# Shaping a nanobody against thioredoxin

The starting design is a 122-residue nanobody with no reliably predicted position on its target, thioredoxin from Coprothermobacter. All structures and binding outcomes here are a computer model's predictions, not measurements.

Target: MVEVTAQNFEQEVKSETDKLVLVDFWSEKCEKCMALMPEVEELEKKYADKVKFAKVDAAKDRRFCWSLKVMSLPTFQLYKNGEKVDEITQDVTVDKIEEMINKYL

Starting nanobody: QVQLQESGGGLVQAGGSLRLSCAASGRTSSILIMGWFRQAPGKEREFVAAVERRSGTIYNADSVKGRFTISRDNAKNTVSLQMNSLKPEDTAVYYCAAEAYIDSGGSIRAYWGQGTQVTVSS

Folding the sequences together gives this model.
Amino acid sequence: MVEVTAQNFEQEVKSETDKLVLVDFWSEKCEKCMALMPEVEELEKKYADKVKFAKVDAAKDRRFCWSLKVMSLPTFQLYKNGEKVDEITQDVTVDKIEEMINKYL
Amino acid sequence: QVQLQESGGGLVQAGGSLRLSCAASGRTSSILIMGWFRQAPGKEREFVAAVERRSGTIYNADSVKGRFTISRDNAKNTVSLQMNSLKPEDTAVYYCAAEAYIDSGGSIRAYWGQGTQVTVSS
């Protein structure tokens, strides 16, 4: 997954127009986030040709996360043509992430 | 698990000052960060300022940098927003927000206050 911060978000997420961009907001202290990570990595392999996977470390970039209205972890945001089109933040599972992706392909 | 209550909103003339306060109750020891968002009519809620509970690290939105100052009182579980040099475009409902653990290392959740109206007239 591409590591994204406030510094490269425009380039890596907002400027991507060929693929959907899934943004994984996580932190090391979020046990649910860490448990999901291997499953999200497998999902990345499955959708690599259609979806760009990015991750944001919320512990290192809290101001940026708050500026994106990310107040809960885990949170996944989906971008299409530089615009956020969907988000999942409660009761997150890899199946729900996949459902969200397929909704916008 | 965490309840937030804002106070200090009101009407003020442009160029004036106002101080908002937010008191947290409930499971306050689980709070990581507290801060403020605002929502003007017809606009999306936007970040204003935040302060980390443990480190005291402060964050400000560029739009309020130099005019608004966030501060904390961990003993009283409060955060305050001093708003100086107010402009009509600062008119909004101001919401206190907190990010807190909801279990012993699992999920993190956002909590919101009811909001307090700030109106800046020319």

Numbering runs sequentially along each chain, without an antibody scheme. Mutations are always in the nanobody, and each candidate is built from and compared with the current lead, the best design so far.

## The CDR loops

Candidate 1 changes Leu32 to Gln and Ile33 to Phe in CDR1, and Tyr101 to Gln and Ala110 to Gln in CDR3. None has defined contacts beforehand. The ranking hardly moves, so the starting design stays, its placement still uncertain.

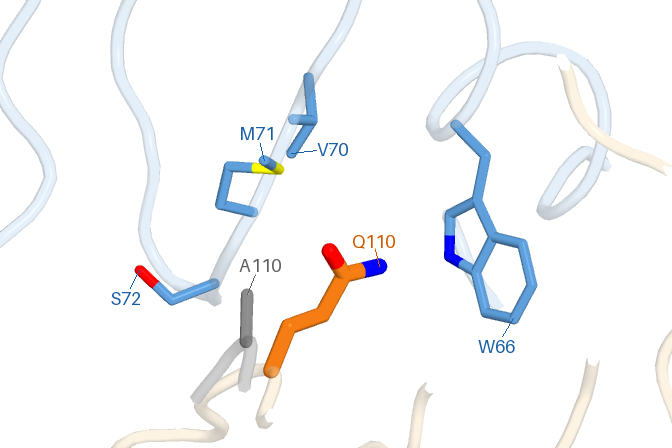
Ala110 to Gln near target Trp66, Val70, Met71 and Ser72, with the old side chain gray, the new one orange and target residues blue. Only one of the repeated predictions is pictured each time, with dashes for its possible hydrogen bonds; the text follows the consensus of the predictions, so the two can differ.

Candidate 2 changes Glu52 to Gln in CDR2 and Ala110 to Lys, again without known contacts. The predicted effect is negative. The mutations add net positive charge, but no dependable structure shows whether that matters.

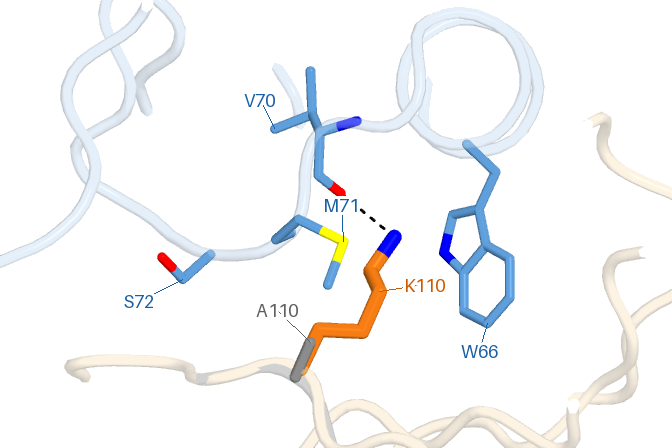
Ala110 to Lys, with target Trp66, Val70, Met71 and Ser72.

Candidate 3 changes Ala98 to Thr and Gly105 to Thr in the unplaced CDR3. It ranks better and becomes the current lead. A credible pose emerges, with Thr98 grazing target Met71 and Thr105 brushing target Glu31 and Lys32. Such light contacts explain little; the branched threonines may instead restrict the loop's shape.

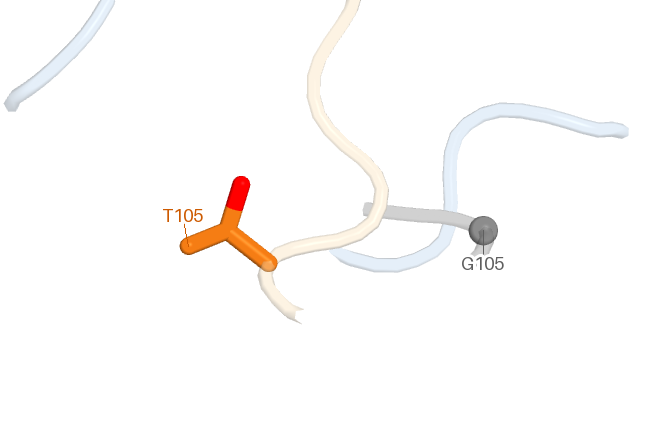
Gly105 to Thr, with the old binder overlaid on the new pose and no target residue close enough to draw.

## Around target Trp66 and Met71

Candidate 4 changes Glu52 to Ile and Glu99 to Tyr. Glu52 just reaches target Arg62, while Glu99 hydrogen-bonds to target Trp66 and rests against it and Met71. This candidate ranks worse, and its placement becomes uncertain. Removing acidic groups near an arginine, or losing the hydrogen bond, could be responsible.

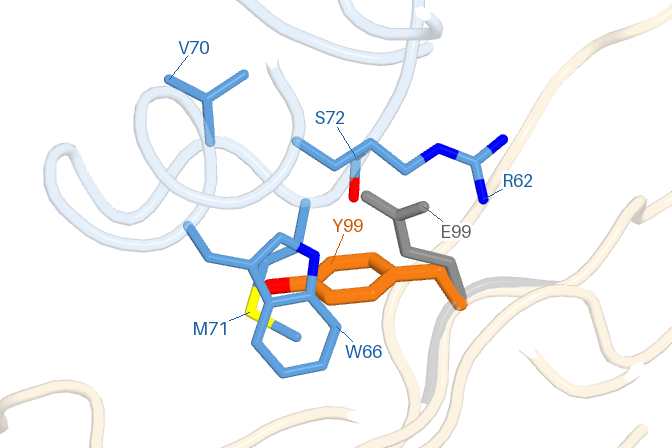
Glu99 to Tyr, overlaid on the earlier pose, with target Arg62, Trp66, Val70, Met71 and Ser72.

Candidate 5 changes Ala50 to Gln, Glu99 to Phe, Tyr101 to Trp and Ala110 to Met. Ala50, like Glu99, lies against target Trp66, and Tyr101 against target Lys29. Ala110 touches target Met71 and makes a backbone hydrogen bond to Ser72. The predicted effect is strongly negative, and no reliable pose remains. Larger side chains may overcrowd this patch, though no single mutation can be blamed.

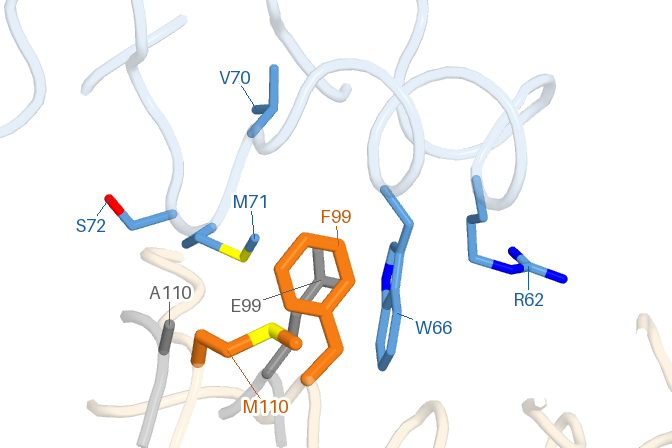
Glu99 to Phe and Ala110 to Met, with target Arg62, Trp66, Val70, Met71 and Ser72.

Candidate 6 changes Gly35 to Asp and Arg109 to Trp. Gly35 skims target Trp66, and Arg109 leans on target Gln90. The pair ranks worse and cannot be placed with confidence. A charge beside the target's tryptophan may be costly, as may a rigid ring replacing flexible arginine.

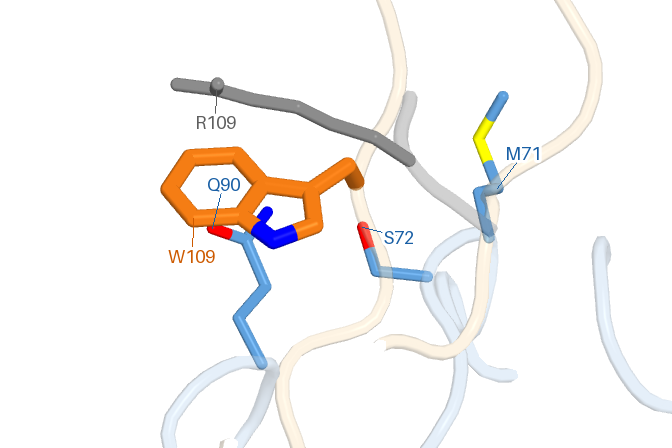
Arg109 to Trp, overlaid on the earlier pose, with target Met71, Ser72 and Gln90.

Candidate 7 changes Leu32 to Gly, Gly35 to Ser, Tyr59 to Phe and Gly106 to Leu. Leu32 and Gly35 lightly touch target Arg62 and Trp66, respectively. Tyr59 lies against target Arg62 and Arg63, and Gly106 shares a backbone hydrogen bond with target Glu31. The predicted effect is negative, leaving the pose unresolved. Adding and removing glycines may disturb the loop conformations.

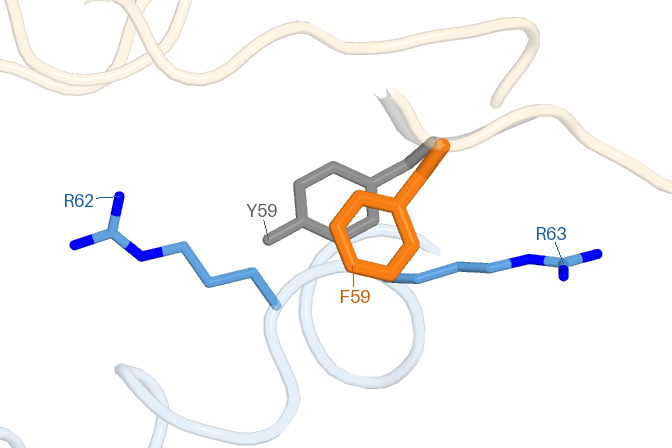
Tyr59 to Phe, overlaid on the earlier pose, with target Arg62 and Arg63.

Candidate 8 changes only Ala97 to Phe, at the base of CDR3, where alanine touches target Trp66. It ranks better and is carried forward. Phe97 reaches both Trp66 and Met71 on the target, and nanobody Tyr59 also meets that tryptophan. Fuller coverage of this hydrophobic patch is the likely benefit in this design.

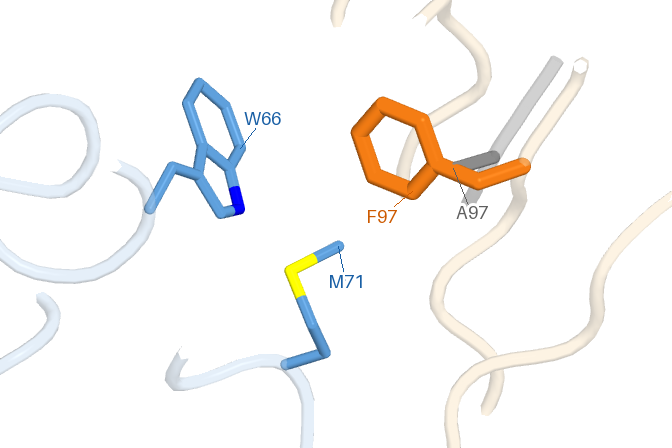
Ala97 to Phe, with target Trp66 and Met71.

## CDR3 from base to tip

Candidate 9 changes Thr105 to Arg, Ser107 to Thr and Ile108 to Thr. Thr105 pairs backbones with target Glu31, and Ser107 grazes target Lys32, Leu73 and Pro74. Ile108 meets target Leu73 through packing and a backbone hydrogen bond. The predicted effect is neutral, so the current lead stays.

Both backbone bonds persist. Arg105 adds a salt bridge to target Glu31, Thr108 trades packing for another hydrogen bond to target Leu73, and nanobody Glu52 forms a salt bridge with target Arg62. However, Glu99 loses its bond to target Trp66, perhaps offsetting these gains.

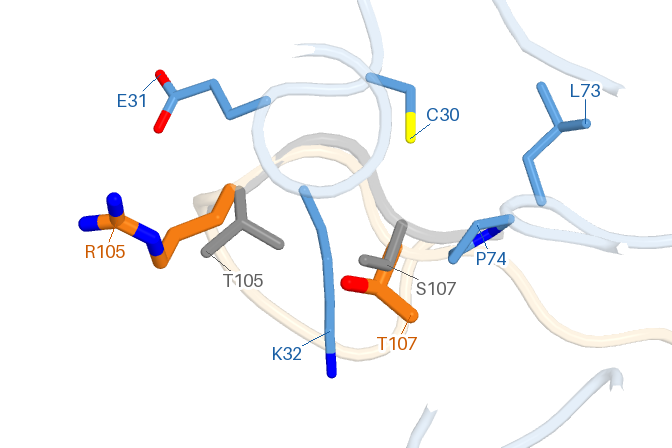
Thr105 to Arg and Ser107 to Thr, with target Cys30, Glu31, Lys32, Leu73 and Pro74.

Candidate 10 changes Phe97 to Leu and Arg109 to Gln. Phe97 covers target Trp66 and Met71, while Arg109 now only brushes target Met71, Ser72 and Gln90. The result ranks far worse, with no trustworthy pose. Leucine may fit the patch poorly, or arginine may matter more than its contacts suggest.

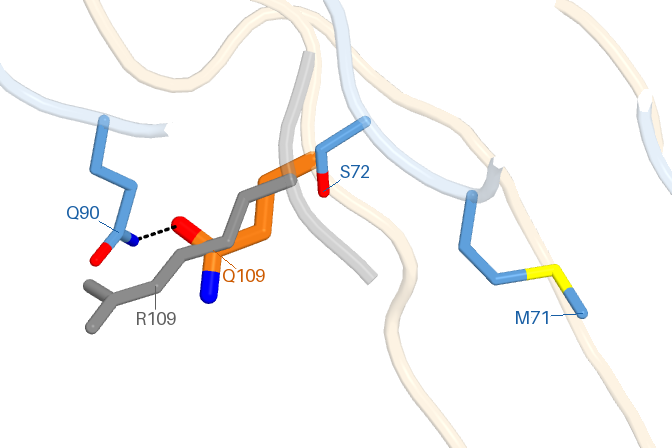
Arg109 to Gln, with target Met71, Ser72 and Gln90.

Candidate 11 returns Phe97 to Ala on that same patch and changes Thr105 to Arg beside the backbone of target Glu31. Its predicted effect is negative. Arg105 adds packing against Glu31, but position 97 loses target Met71 and Tyr59 loses target Trp66. Thinner coverage of the patch probably goes uncompensated here.

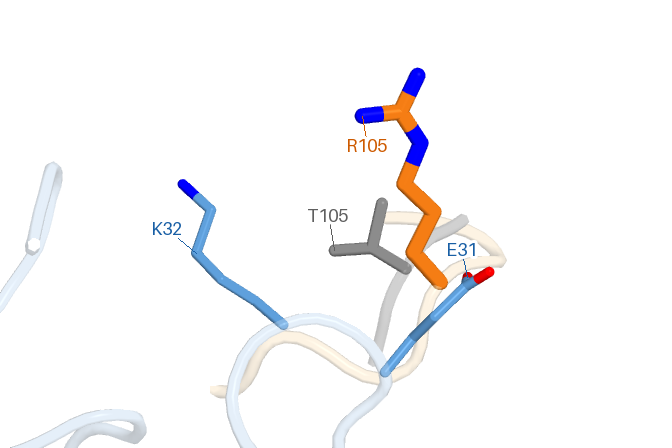
Thr105 to Arg, with target Glu31 and Lys32.

Candidate 12 combines Thr105 to Arg, beside target Glu31, with Ser107 to Val, where serine only skims target Lys32, Leu73 and Pro74. This pairing ranks better and becomes the current lead. Val107 settles against target Lys32 and Pro74, and the backbone bond from position 105 shifts to Lys32. Nanobody Tyr101 and Ala110 gain hydrogen bonds to the backbones of target Lys29 and Met71, suggesting that the whole loop sits more snugly.

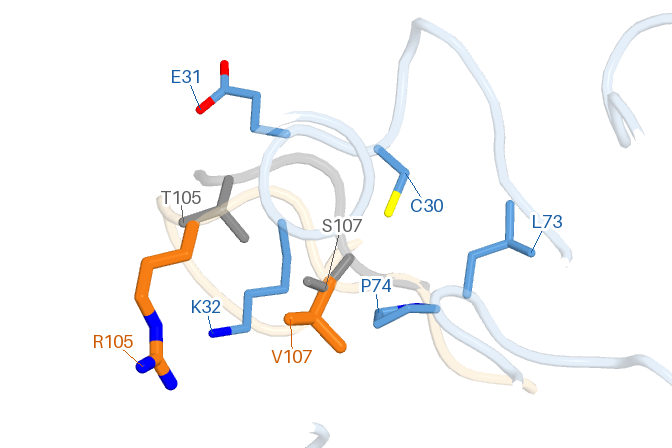
Ser107 to Val and Thr105 to Arg, with target Cys30, Glu31, Lys32, Leu73 and Pro74.

## The loops facing target Arg62 and Lys29

Candidate 13 changes Arg53 to Trp, Glu99 to Ser and Tyr101 to Phe. Arg53 has no lasting contact, Glu99 bonds to target Arg62 and Trp66, and Tyr101 bonds to the backbone of target Lys29. The predicted effect is positive, and all three mutations are carried forward. Neither Trp53 nor Ser99 steadily touches the target, while Phe101 rests on target Glu31. Nanobody Glu52 takes over the salt bridge to Arg62, which may compensate, but the contacts do not clearly explain the gain.

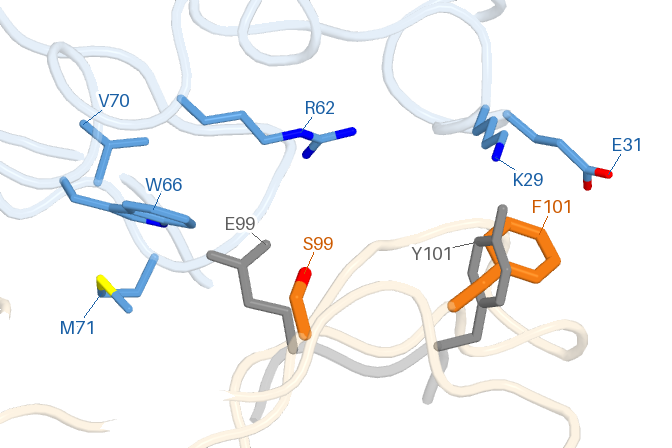
Glu99 to Ser and Tyr101 to Phe, with target Lys29, Glu31, Arg62, Trp66, Val70 and Met71.

Candidate 14 changes Phe97 to Ala, Ser99 to Glu, Val107 to Thr and Ile108 to Thr. Ser99 has no steady partner, Phe97 covers target Trp66 and Met71, Val107 meets target Lys32 and Pro74, and Ile108 touches target Lys29, Cys30 and Leu73. The combination ranks better and is the new current lead.

Glu99 bonds to target Arg62 and Trp66 again and lies against Trp66 and Met71, possibly making up for the smaller Ala97. Thr107 makes only light contact, but Thr108 adds a hydrogen bond to the backbone of target Leu73, and Arg105 pairs backbones with target Glu31. These polar contacts may outweigh the lost packing.

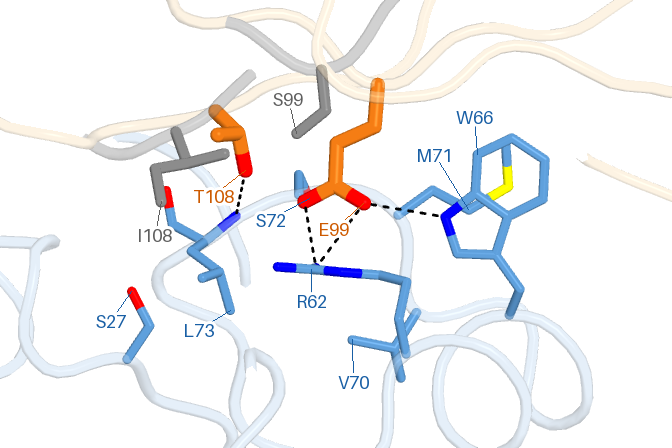
Ile108 to Thr and Ser99 to Glu, with target Ser27, Arg62, Trp66, Val70, Met71, Ser72 and Leu73.

Candidate 15 changes Ile33 to Leu, Ala100 to Val and Phe101 to Tyr. Ile33 sits against target Arg62 and Trp66, while the other two currently lack steady contacts. The predicted effect is positive, and the set is kept. Leu33 retains the same partners, Val100 stays clear, Tyr101 rests on target Lys29, and nanobody Glu52 packs against Arg62. A closer fit at either spot could explain the improvement.

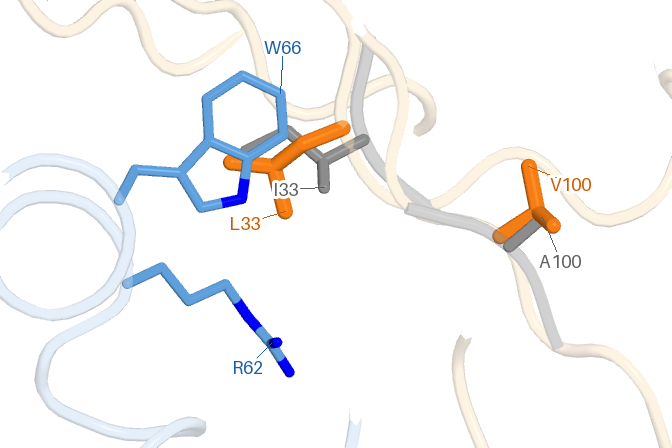
Ile33 to Leu and Ala100 to Val, with target Arg62 and Trp66.

Candidate 16 changes Leu33 to His, against target Arg62 and Trp66, and Tyr101 to His, against target Lys29. It ranks far worse. His33 keeps its neighbors, but His101 loses steady contact, and target Trp66 loses both the packing from Ala97 and the hydrogen bond from Glu99, which gains a salt bridge to target Arg62. Polar histidine may be a poor substitute for leucine beside the tryptophan, or too short to replace tyrosine.

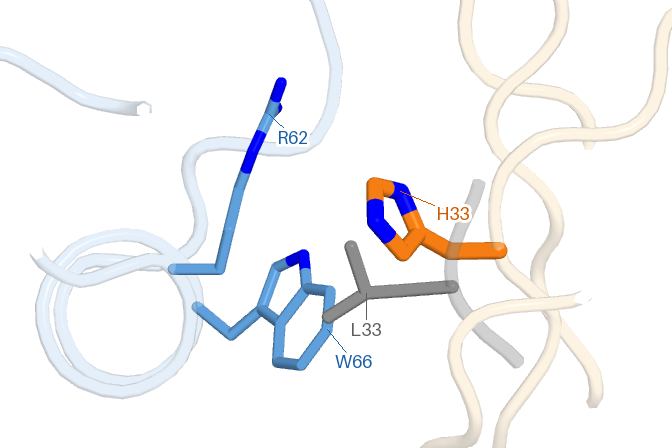
Leu33 to His, with target Arg62 and Trp66.

## The whole interface

Candidate 15 is the best design overall, ranking far better than the start, with a confidently predicted interface. It differs from the start by Ile33 to Leu, Arg53 to Trp, Ala98 to Thr, Ala100 to Val, Gly105 to Arg, Ser107 to Thr and Ile108 to Thr.

Final nanobody: QVQLQESGGGLVQAGGSLRLSCAASGRTSSILLMGWFRQAPGKEREFVAAVEWRSGTIYNADSVKGRFTISRDNAKNTVSLQMNSLKPEDTAVYYCATEVYIDSRGTTRAYWGQGTQVTVSS

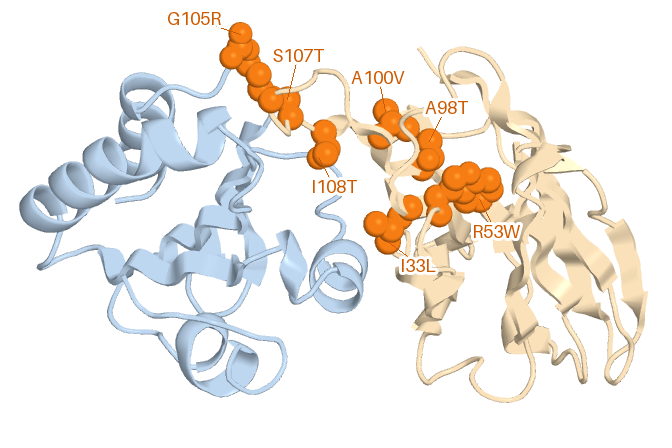
The final complex, with the target pale blue, the nanobody pale orange and side chains that differ from the start as orange spheres.

The predictions favor a close, mostly nonpolar cover over target Trp66 and Met71. Nanobody Leu33, the small Ala50, Ala97 and Ala110, and the framework aromatics Phe37, Phe47 and Trp112 supply it, while Glu99 adds packing and a hydrogen bond. Positions 97 and 99 depend on context, since Phe97 and Ser99 also appear in improved designs. Around this patch, acidic nanobody Glu44 and Asp62 pair with target Lys69 and Arg63, while Glu52 and Tyr59 rest against target Arg62 and Arg63.

Along CDR3, the favored arrangement pairs the backbones of Arg105, Thr108 and Ala110 with target Glu31, Leu73 and Met71, with Tyr101 against target Lys29 and Arg109 against target Gln90. Arg105 also forms a salt bridge with Glu31, though arginine here does not guarantee a better ranking.

The predictions discourage aromatics at 99, long side chains at 50 and 110, histidines at 33 and 101, and replacing Gly35, Gly106 or Arg109. Each of these cautions comes from mutations made together, so it is firmer for the combination than for any one position.